Client: What is the target, and where does the binder sit?

Consultant: It is a DinB-like domain-containing protein from Paenibacillus. The site spans a helical surface bearing histidines and the loops beside it. The structures and binding outcomes here are all computed, not measured.

Client: Here is the target sequence: MSNSFIFTWTARNRQNIQKYFENLPEEHRTTVPQGFNNNLHWQIGHIVTVTDGIVYGFAGKEPKLPKAYSEFFGPGTKPAEWNGEPPAWDEIIKVLNEQPEQLREVFADQLDTPVGKADNFAGAKVINDLLELNLSHESSHSGMINAMSRLLKQG

And the starting design, an 89-residue minibinder: SSDFFNALSGEEQTELFRKFEDYYLRTGSSSLVRFLKDNKYEVTKEDVRYIAMLYEIMQLVFSFADIDPSDLLDGLDEVFGDDDTFFRR

In silico complex, binder last:
């Protein structure tokens, strides 16, 4: 089994994200801070949703998460326009914690395997490229979550 | 996934995103939905959501204009009507 750093670092990023808001009252999960169009609930949902879409989608596989995830948390969505109830916070936290190991179980022996469509805009050739692209994307959101959490702590 | 997007070559995928950037610079609109409609692309709701998901990755790959991703799906229901198969689930 591959001991690639990419899986370990992804798991560490998911833990660091949760530390940013671990001491915030639950009311803040759905508060939209000034300067943002979304909230912490959306942010954690977005991270797992995009990971699922990028890695499985470019690998030529179907996303594993229920369609509700893309409908509530996909790019271009925002809490102000939600219709119905999104996947619950605790459900998303479970996905956030479990997803890095699930990726390792599926892809650790396939890091050099060609992506489903090799001729693509990103120049991604192998599965490892997708994991790197995903980590870059979710790290950007980690920074946003840190900023949002700091604003929410100030009240 | 998107049969429409995946049928494009990598170069055609890049050109699609470059055309979207030009649309934004020309019109001020950051709606991927309106871009695809105005340019007469034949796409489903699922195609649009998939392309939007890839747009954030495209911004990491290329130094395109700073388009706010939160507006990418503006107009989705207006263009595709009240098909709510996704909202009931």
């Amino acid at each position: 089994m591959s001991n690639s750093f990419i899986f370990t670092w992804t798991a560490r990023n998911r833990q660091n994200i949760q530390k940013y808001f671990e001491n915030l009252p639950e009311e803040h999960r759905t508060t939209v801070p000034q300067g943002f169009n979304n909230n912490l609930h959306w942010q954690i949902g977005h991270i797992v949703t995009v990971t699922d879409g990028i890695v499985y989608g470019f690998a030529g596989k179907e996303p594993k998460l229920p369609k509700a995830y893309s409908e509530f948390f996909g790019p271009g969505t925002k809490p102000a326009e939600w219709n119905g109830e999104p996947p619950a916070w605790d459900e998303i936290i479970k996905v956030l914690n479990e997803q890095p190991e699930q990726l390792r179980e599926v892809f650790a022996d396939q890091l050099d395997t060609p992506v489903g469509k090799a001729d693509n805009f990103a120049g991604a050739k192998v599965i490892n490229d997708l994991l790197e692209l995903n980590l870059s994307h979710e790290s950007s959101h980690s920074g946003m979550i840190n900023a949002m959490s700091r604003l929410l702590k100030q009240g | 996934s998107s049969d429409f997007f995946n049928a494009l070559s990598g170069e055609e995928q890049t050109e699609l995103f470059r055309k979207f950037e030009d649309y934004y610079l020309r019109t001020g609109s950051s709606s991927l939905v309106r871009f695809l409609k105005d340019n007469k692309y034949e796409v489903t709701k699922e195609d649009v959501r998939y392309i939007a998901m890839l747009y954030e990755i495209m911004q990491l790959v290329f130094s395109f204009a700073d388009i706010d991703p939160s507006d990418l799906l503006d107009g989705l229901d207006e263009v595709f009507g009240d098909d709510d198969t996704f909202f009931r689930r």

The first trial makes the binder replacements Leu60→Met and Asp68→Pro. If built, would it beat the starting design, our incumbent?

Consultant: Probably not; they are predicted to be even. In helix 4, Met60 rests against the target's Ser136 and His137, as leucine does. Pro68 gives up a loop hydrogen bond to the target's Asn37, at no evident net cost.

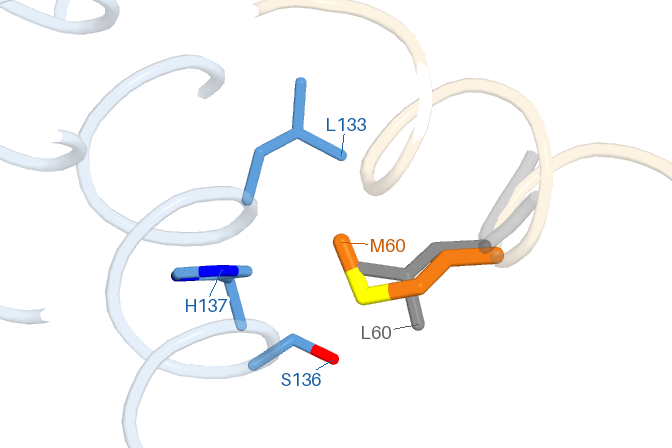
Leu60→Met beside Leu133, Ser136 and His137, with the old side chain gray, the new one orange and target residues blue. Dashes in these pictures mark polar contacts in a single prediction; some don't hold up in repeat predictions, and the text doesn't count them.

Client: How does Asn6→Asp with Leu72→Ala and Phe87→Arg fare against the incumbent?

Consultant: About equally, by prediction. Position 6 in helix 1 keeps its backbone hydrogen bond to the target's Lys117, a bond that need not depend on the side chain. Leu72 only grazes the target's Gly76, and neither Ala72 nor position 87 makes lasting contact.

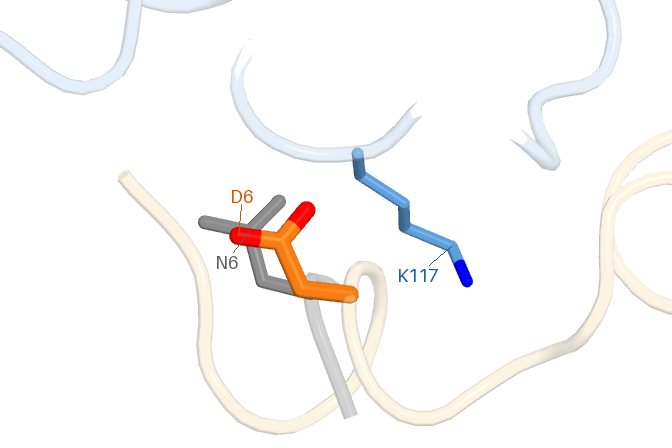
Asn6→Asp beside the target's Lys117.

Client: Is binding lower or higher after Val61→Gln?

Consultant: Neither; it is predicted to be essentially the same. Valine in helix 4 leans on the target's Ala122, while the more polar glutamine only brushes Phe121, Ala122 and Leu133. That hydrophobic contact seems dispensable.

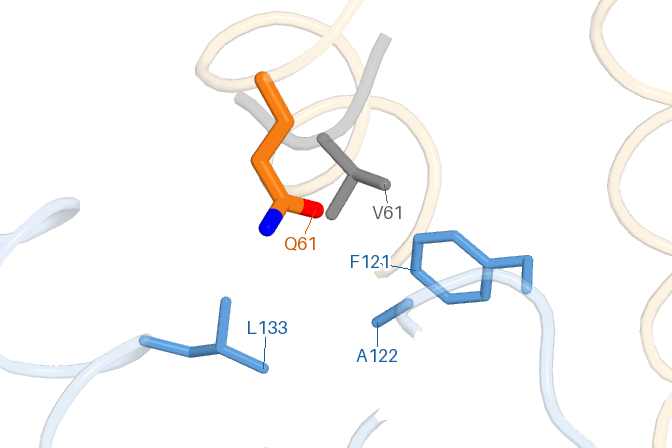
Val61→Gln near the target's Phe121, Ala122 and Leu133.

Client: Would a variant with Glu11→Lys, Met53→Leu and Val61→Gln beat the incumbent?

Consultant: Most likely yes, on the predictions, and all three carry forward. Leu53 in helix 4 keeps methionine's contacts with the target's Gly53 and Pro75 and adds Val50, while binder Tyr50 gains the target's Phe58. Neither Lys11 nor Gln61 holds a steady contact. Branched leucine may fit this nonpolar patch better, though no trial isolates it.

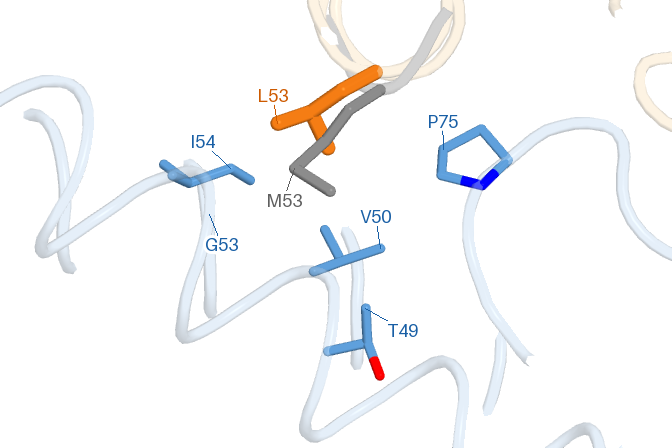
Met53→Leu among the target's Thr49, Val50, Gly53, Ile54 and Pro75.

Client: How does Phe17→His fare?

Consultant: Worse than the incumbent, by prediction. Either ring in helix 2 meets the target's Phe121, but binder Phe5 loses that contact while Thr14 and Tyr55 gain it. The smaller, more polar histidine is presumably a poorer partner for phenylalanine.

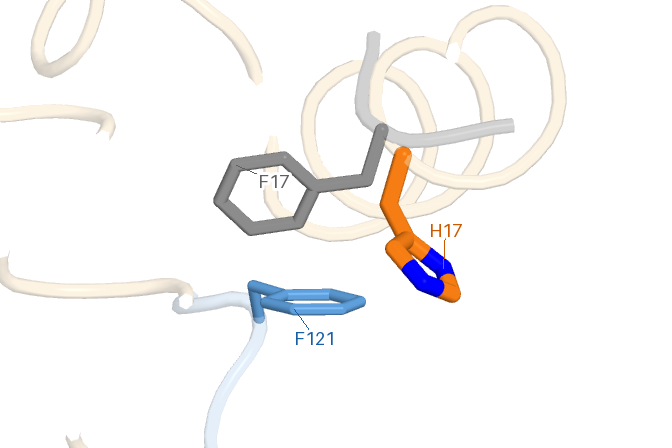
Phe17→His beside the target's Phe121.

Client: Does Met58→Tyr lower or raise binding?

Consultant: Predicted binding is higher, so this becomes the incumbent. Both residues, in helix 4, lie against the target's Phe121, and an aromatic ring plausibly offers it a broader, more rigid surface. The gain comes despite binder Ser70 losing its hydrogen bond to the target's Asn37.

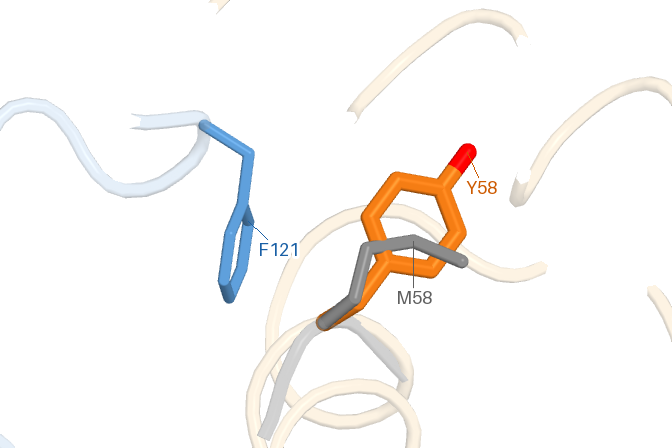
Met58→Tyr beside the target's Phe121.

Client: If Gly10→Ala were built, would it beat the incumbent?

Consultant: Probably not; they are modelled as even. Alanine in helix 2 adds contact with the target's Asp119 and Asn120 but keeps only part of glycine's backbone hydrogen bonding to Asp119. The effects may cancel.

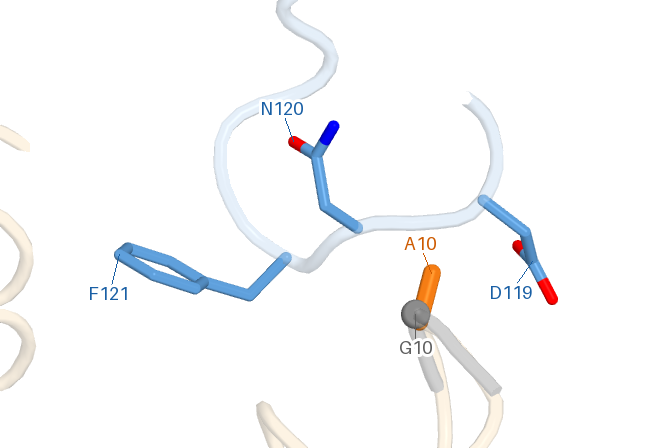
Gly10→Ala near the target's Asp119, Asn120 and Phe121.

Client: How does Lys19→Glu compare?

Consultant: It is expected to fare about equally. This helix 2 position has no lasting target contact with either residue, which probably explains why reversing its charge matters little.

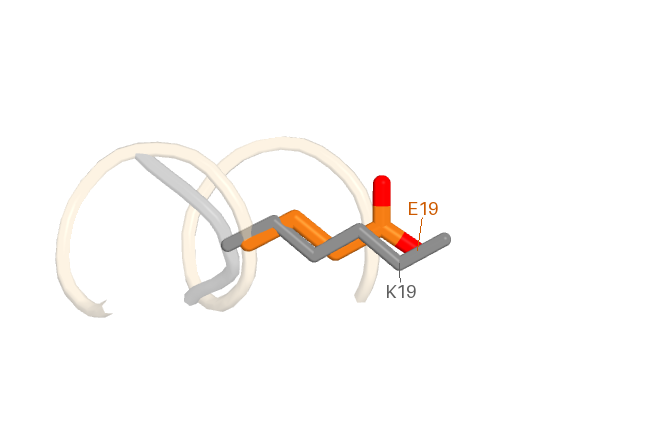
Lys19→Glu, with no target residue close enough to draw.

Client: Is binding lower or higher after Leu54→Ala with Leu60→Glu?

Consultant: Higher, by prediction, and both join the incumbent. Ala54 in helix 4 still touches the target's Phe121 but gives up Phe58, which binder Leu53 now reaches. Binder Arg49 gains the target's Glu71, and Glu56 gains Pro75. Glu60 lies against the target's His137, as leucine does. A smaller residue at 54 may let the helix settle closer, and glutamate may suit the polar histidine surface, but the credit cannot be divided.

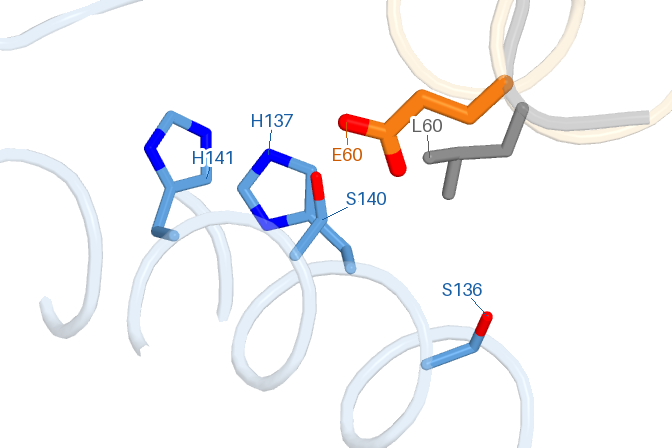
Leu60→Glu beside the target's Ser136, His137, Ser140 and His141.

Client: Would Ala52→Phe beat that incumbent?

Consultant: Probably not; it is predicted to fall short. Like alanine, the ring only skims the target's Pro75. Binder Leu73 gains Thr77, but the Arg49 contact with the target's Glu71 and the Asp74 salt bridge to its Lys78 disappear. The added bulk in helix 4 may disturb its neighbours.

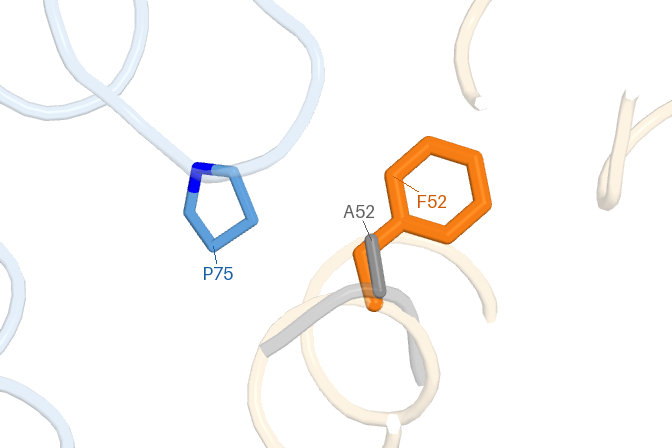
Ala52→Phe near the target's Pro75.

Client: How does Leu53→Asn with Ala54→Met and Leu73→Gln fare?

Consultant: Far worse, by prediction. Asn53 keeps the target's Pro75 but loses Val50, Gly53 and Phe58. Met54 reaches Phe58, while binder Tyr50 loses it and Ile57 loses His137. In helix 5, Gln73 trades leucine's contact with the target's Pro75 and Gly76 for a hydrogen bond to the Pro75 backbone. That bond and a new one from Glu60 to the target's His141 apparently cannot repay the lost nonpolar packing, though no single replacement can be blamed.

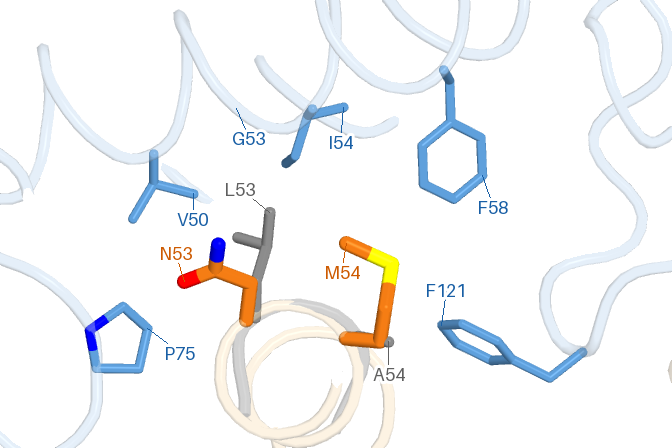
Leu53→Asn and Ala54→Met among the target's Val50, Gly53, Ile54, Phe58, Pro75 and Phe121.

Client: Is binding lower or higher after Gly10→Met with Gln13→Val?

Consultant: Predicted binding is far lower. Met10 keeps the backbone bonds to the target's Asp119 and adds contact along Asp119 to Phe121. Val13 still touches Phe121, but its side chain cannot make glutamine's hydrogen bond to that residue's backbone. Binder Asn6 also loses Lys117, and Phe17 loses Phe121. The missing bond, methionine's bulk or both may unseat this loop.

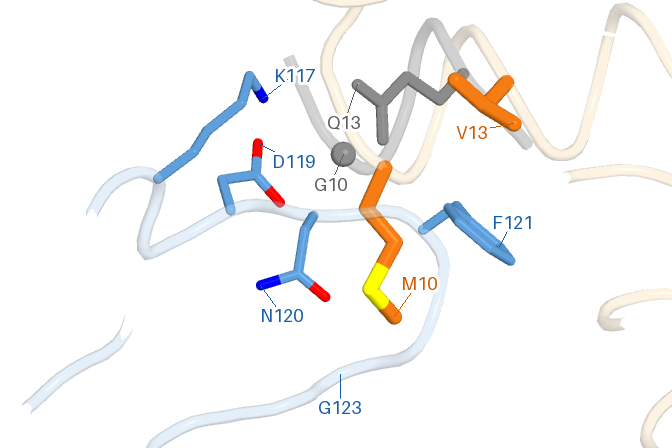
Gly10→Met and Gln13→Val beside the target's Lys117, Asp119, Asn120, Phe121 and Gly123.

Client: Would a Thr14→Lys variant beat the incumbent?

Consultant: Probably not; the prediction is a tie. Threonine in helix 2 grazes the target's Phe121, and the longer lysine lies against it, with no evident benefit.

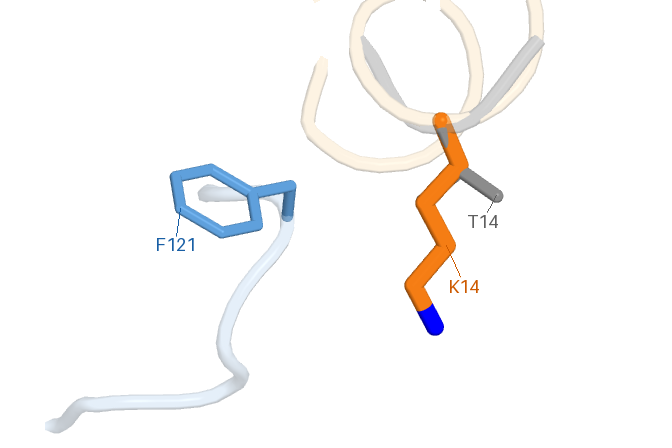
Thr14→Lys beside the target's Phe121.

Client: How does Thr14→Lys fare together with Arg26→Glu and Thr85→Leu?

Consultant: About equally, in the prediction. Lys14 again meets the target's Phe121, while positions 26, in helix 2, and 85, in a loop, make no steady target contact before or after.

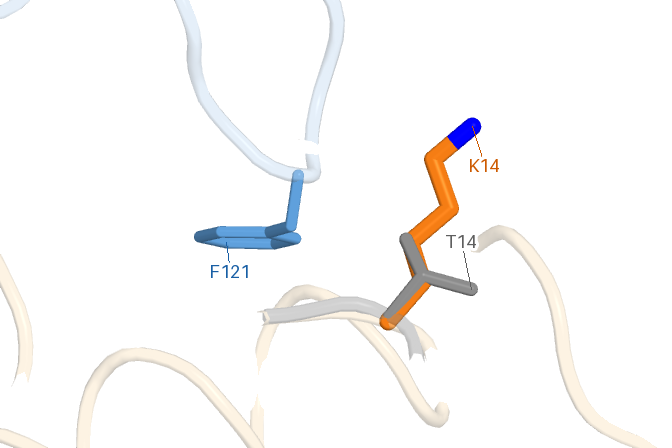
Thr14→Lys in this combination, beside the target's Phe121.

Client: Do Phe5→Tyr, Thr14→Tyr and Asp71→Tyr together lower or raise binding?

Consultant: Neither; computed binding is essentially the same. Tyr5 loosens phenylalanine's contact with the target's Phe121, and Tyr14, like threonine, only brushes it. Tyr71 in helix 5 forfeits a salt bridge to the target's Lys78. Helix 4 contacts shift too, with Glu60 replacing Gln61 in a hydrogen bond to the target's Ser136. The contacts do not clearly explain the tie.

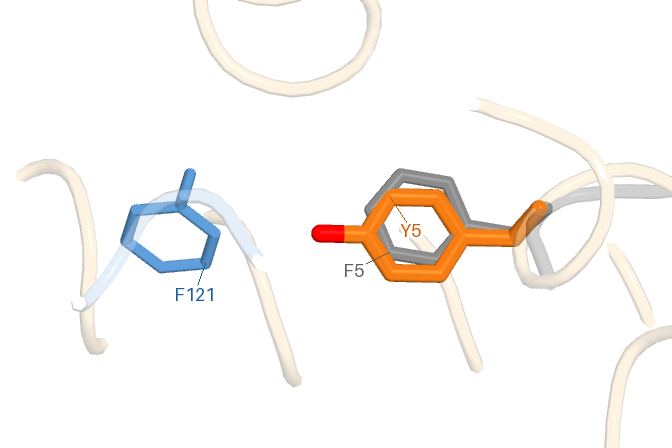
Phe5→Tyr near the target's Phe121.

Client: Would Thr14→Lys with Glu42→Lys beat the incumbent?

Consultant: Probably not; they are expected to be even. Lys14 rests on the target's Phe121, and loop position 42 makes no lasting contact either way. Binder Gln61 loses its hydrogen bond to the target's Ser136 without apparent cost.

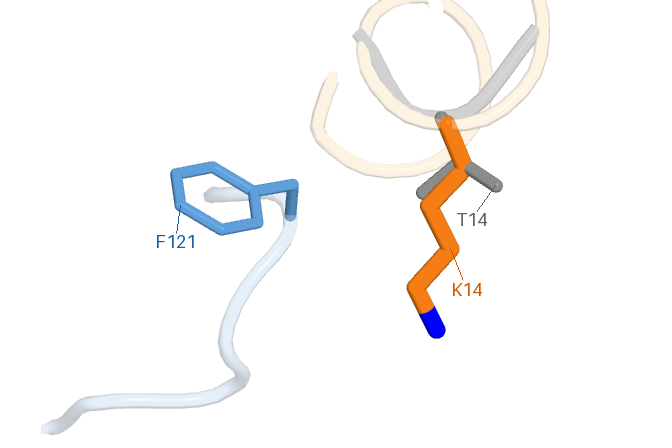
Thr14→Lys, from the variant with Glu42→Lys, beside the target's Phe121.

Client: Which design is best overall?

Consultant: The one carrying Glu11→Lys, Met53→Leu, Leu54→Ala, Met58→Tyr, Leu60→Glu and Val61→Gln. It is predicted to bind far better than the start, with a confidently modelled interface.

Its sequence is: SSDFFNALSGKEQTELFRKFEDYYLRTGSSSLVRFLKDNKYEVTKEDVRYIALAYEIYQEQFSFADIDPSDLLDGLDEVFGDDDTFFRR

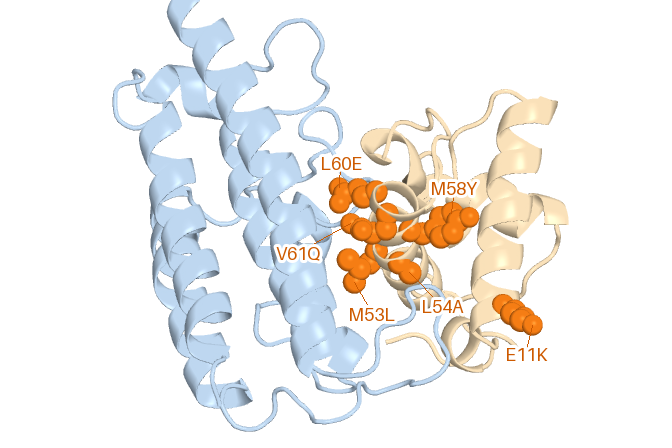
The final complex, with the target pale blue, the binder pale orange and side chains that differ from the start as orange spheres.

Client: What does this target want from a binder?

Consultant: The predictions favor aromatic residues at binder positions 17 and 58 against the target's Phe121, which Phe5 and Phe62 also touch. They favor leucine at 53 on the patch around the target's Val50, Phe58 and Pro75, and alanine at 54 paired with glutamate at 60. Along the target's Lys117 to Phe121 loop, they favor keeping a small residue at 10 and hydrogen-bonding glutamine at 13.

Binder Glu56, bonded to the target's His46 and His137, and Ile57, against its Ile54, Phe121 and His137, also carry the modelled interface, though neither is varied. The predictions discourage histidine at 17, phenylalanine at 52, polar residues at 53 and 73 combined with methionine at 54, and methionine at 10 combined with valine at 13.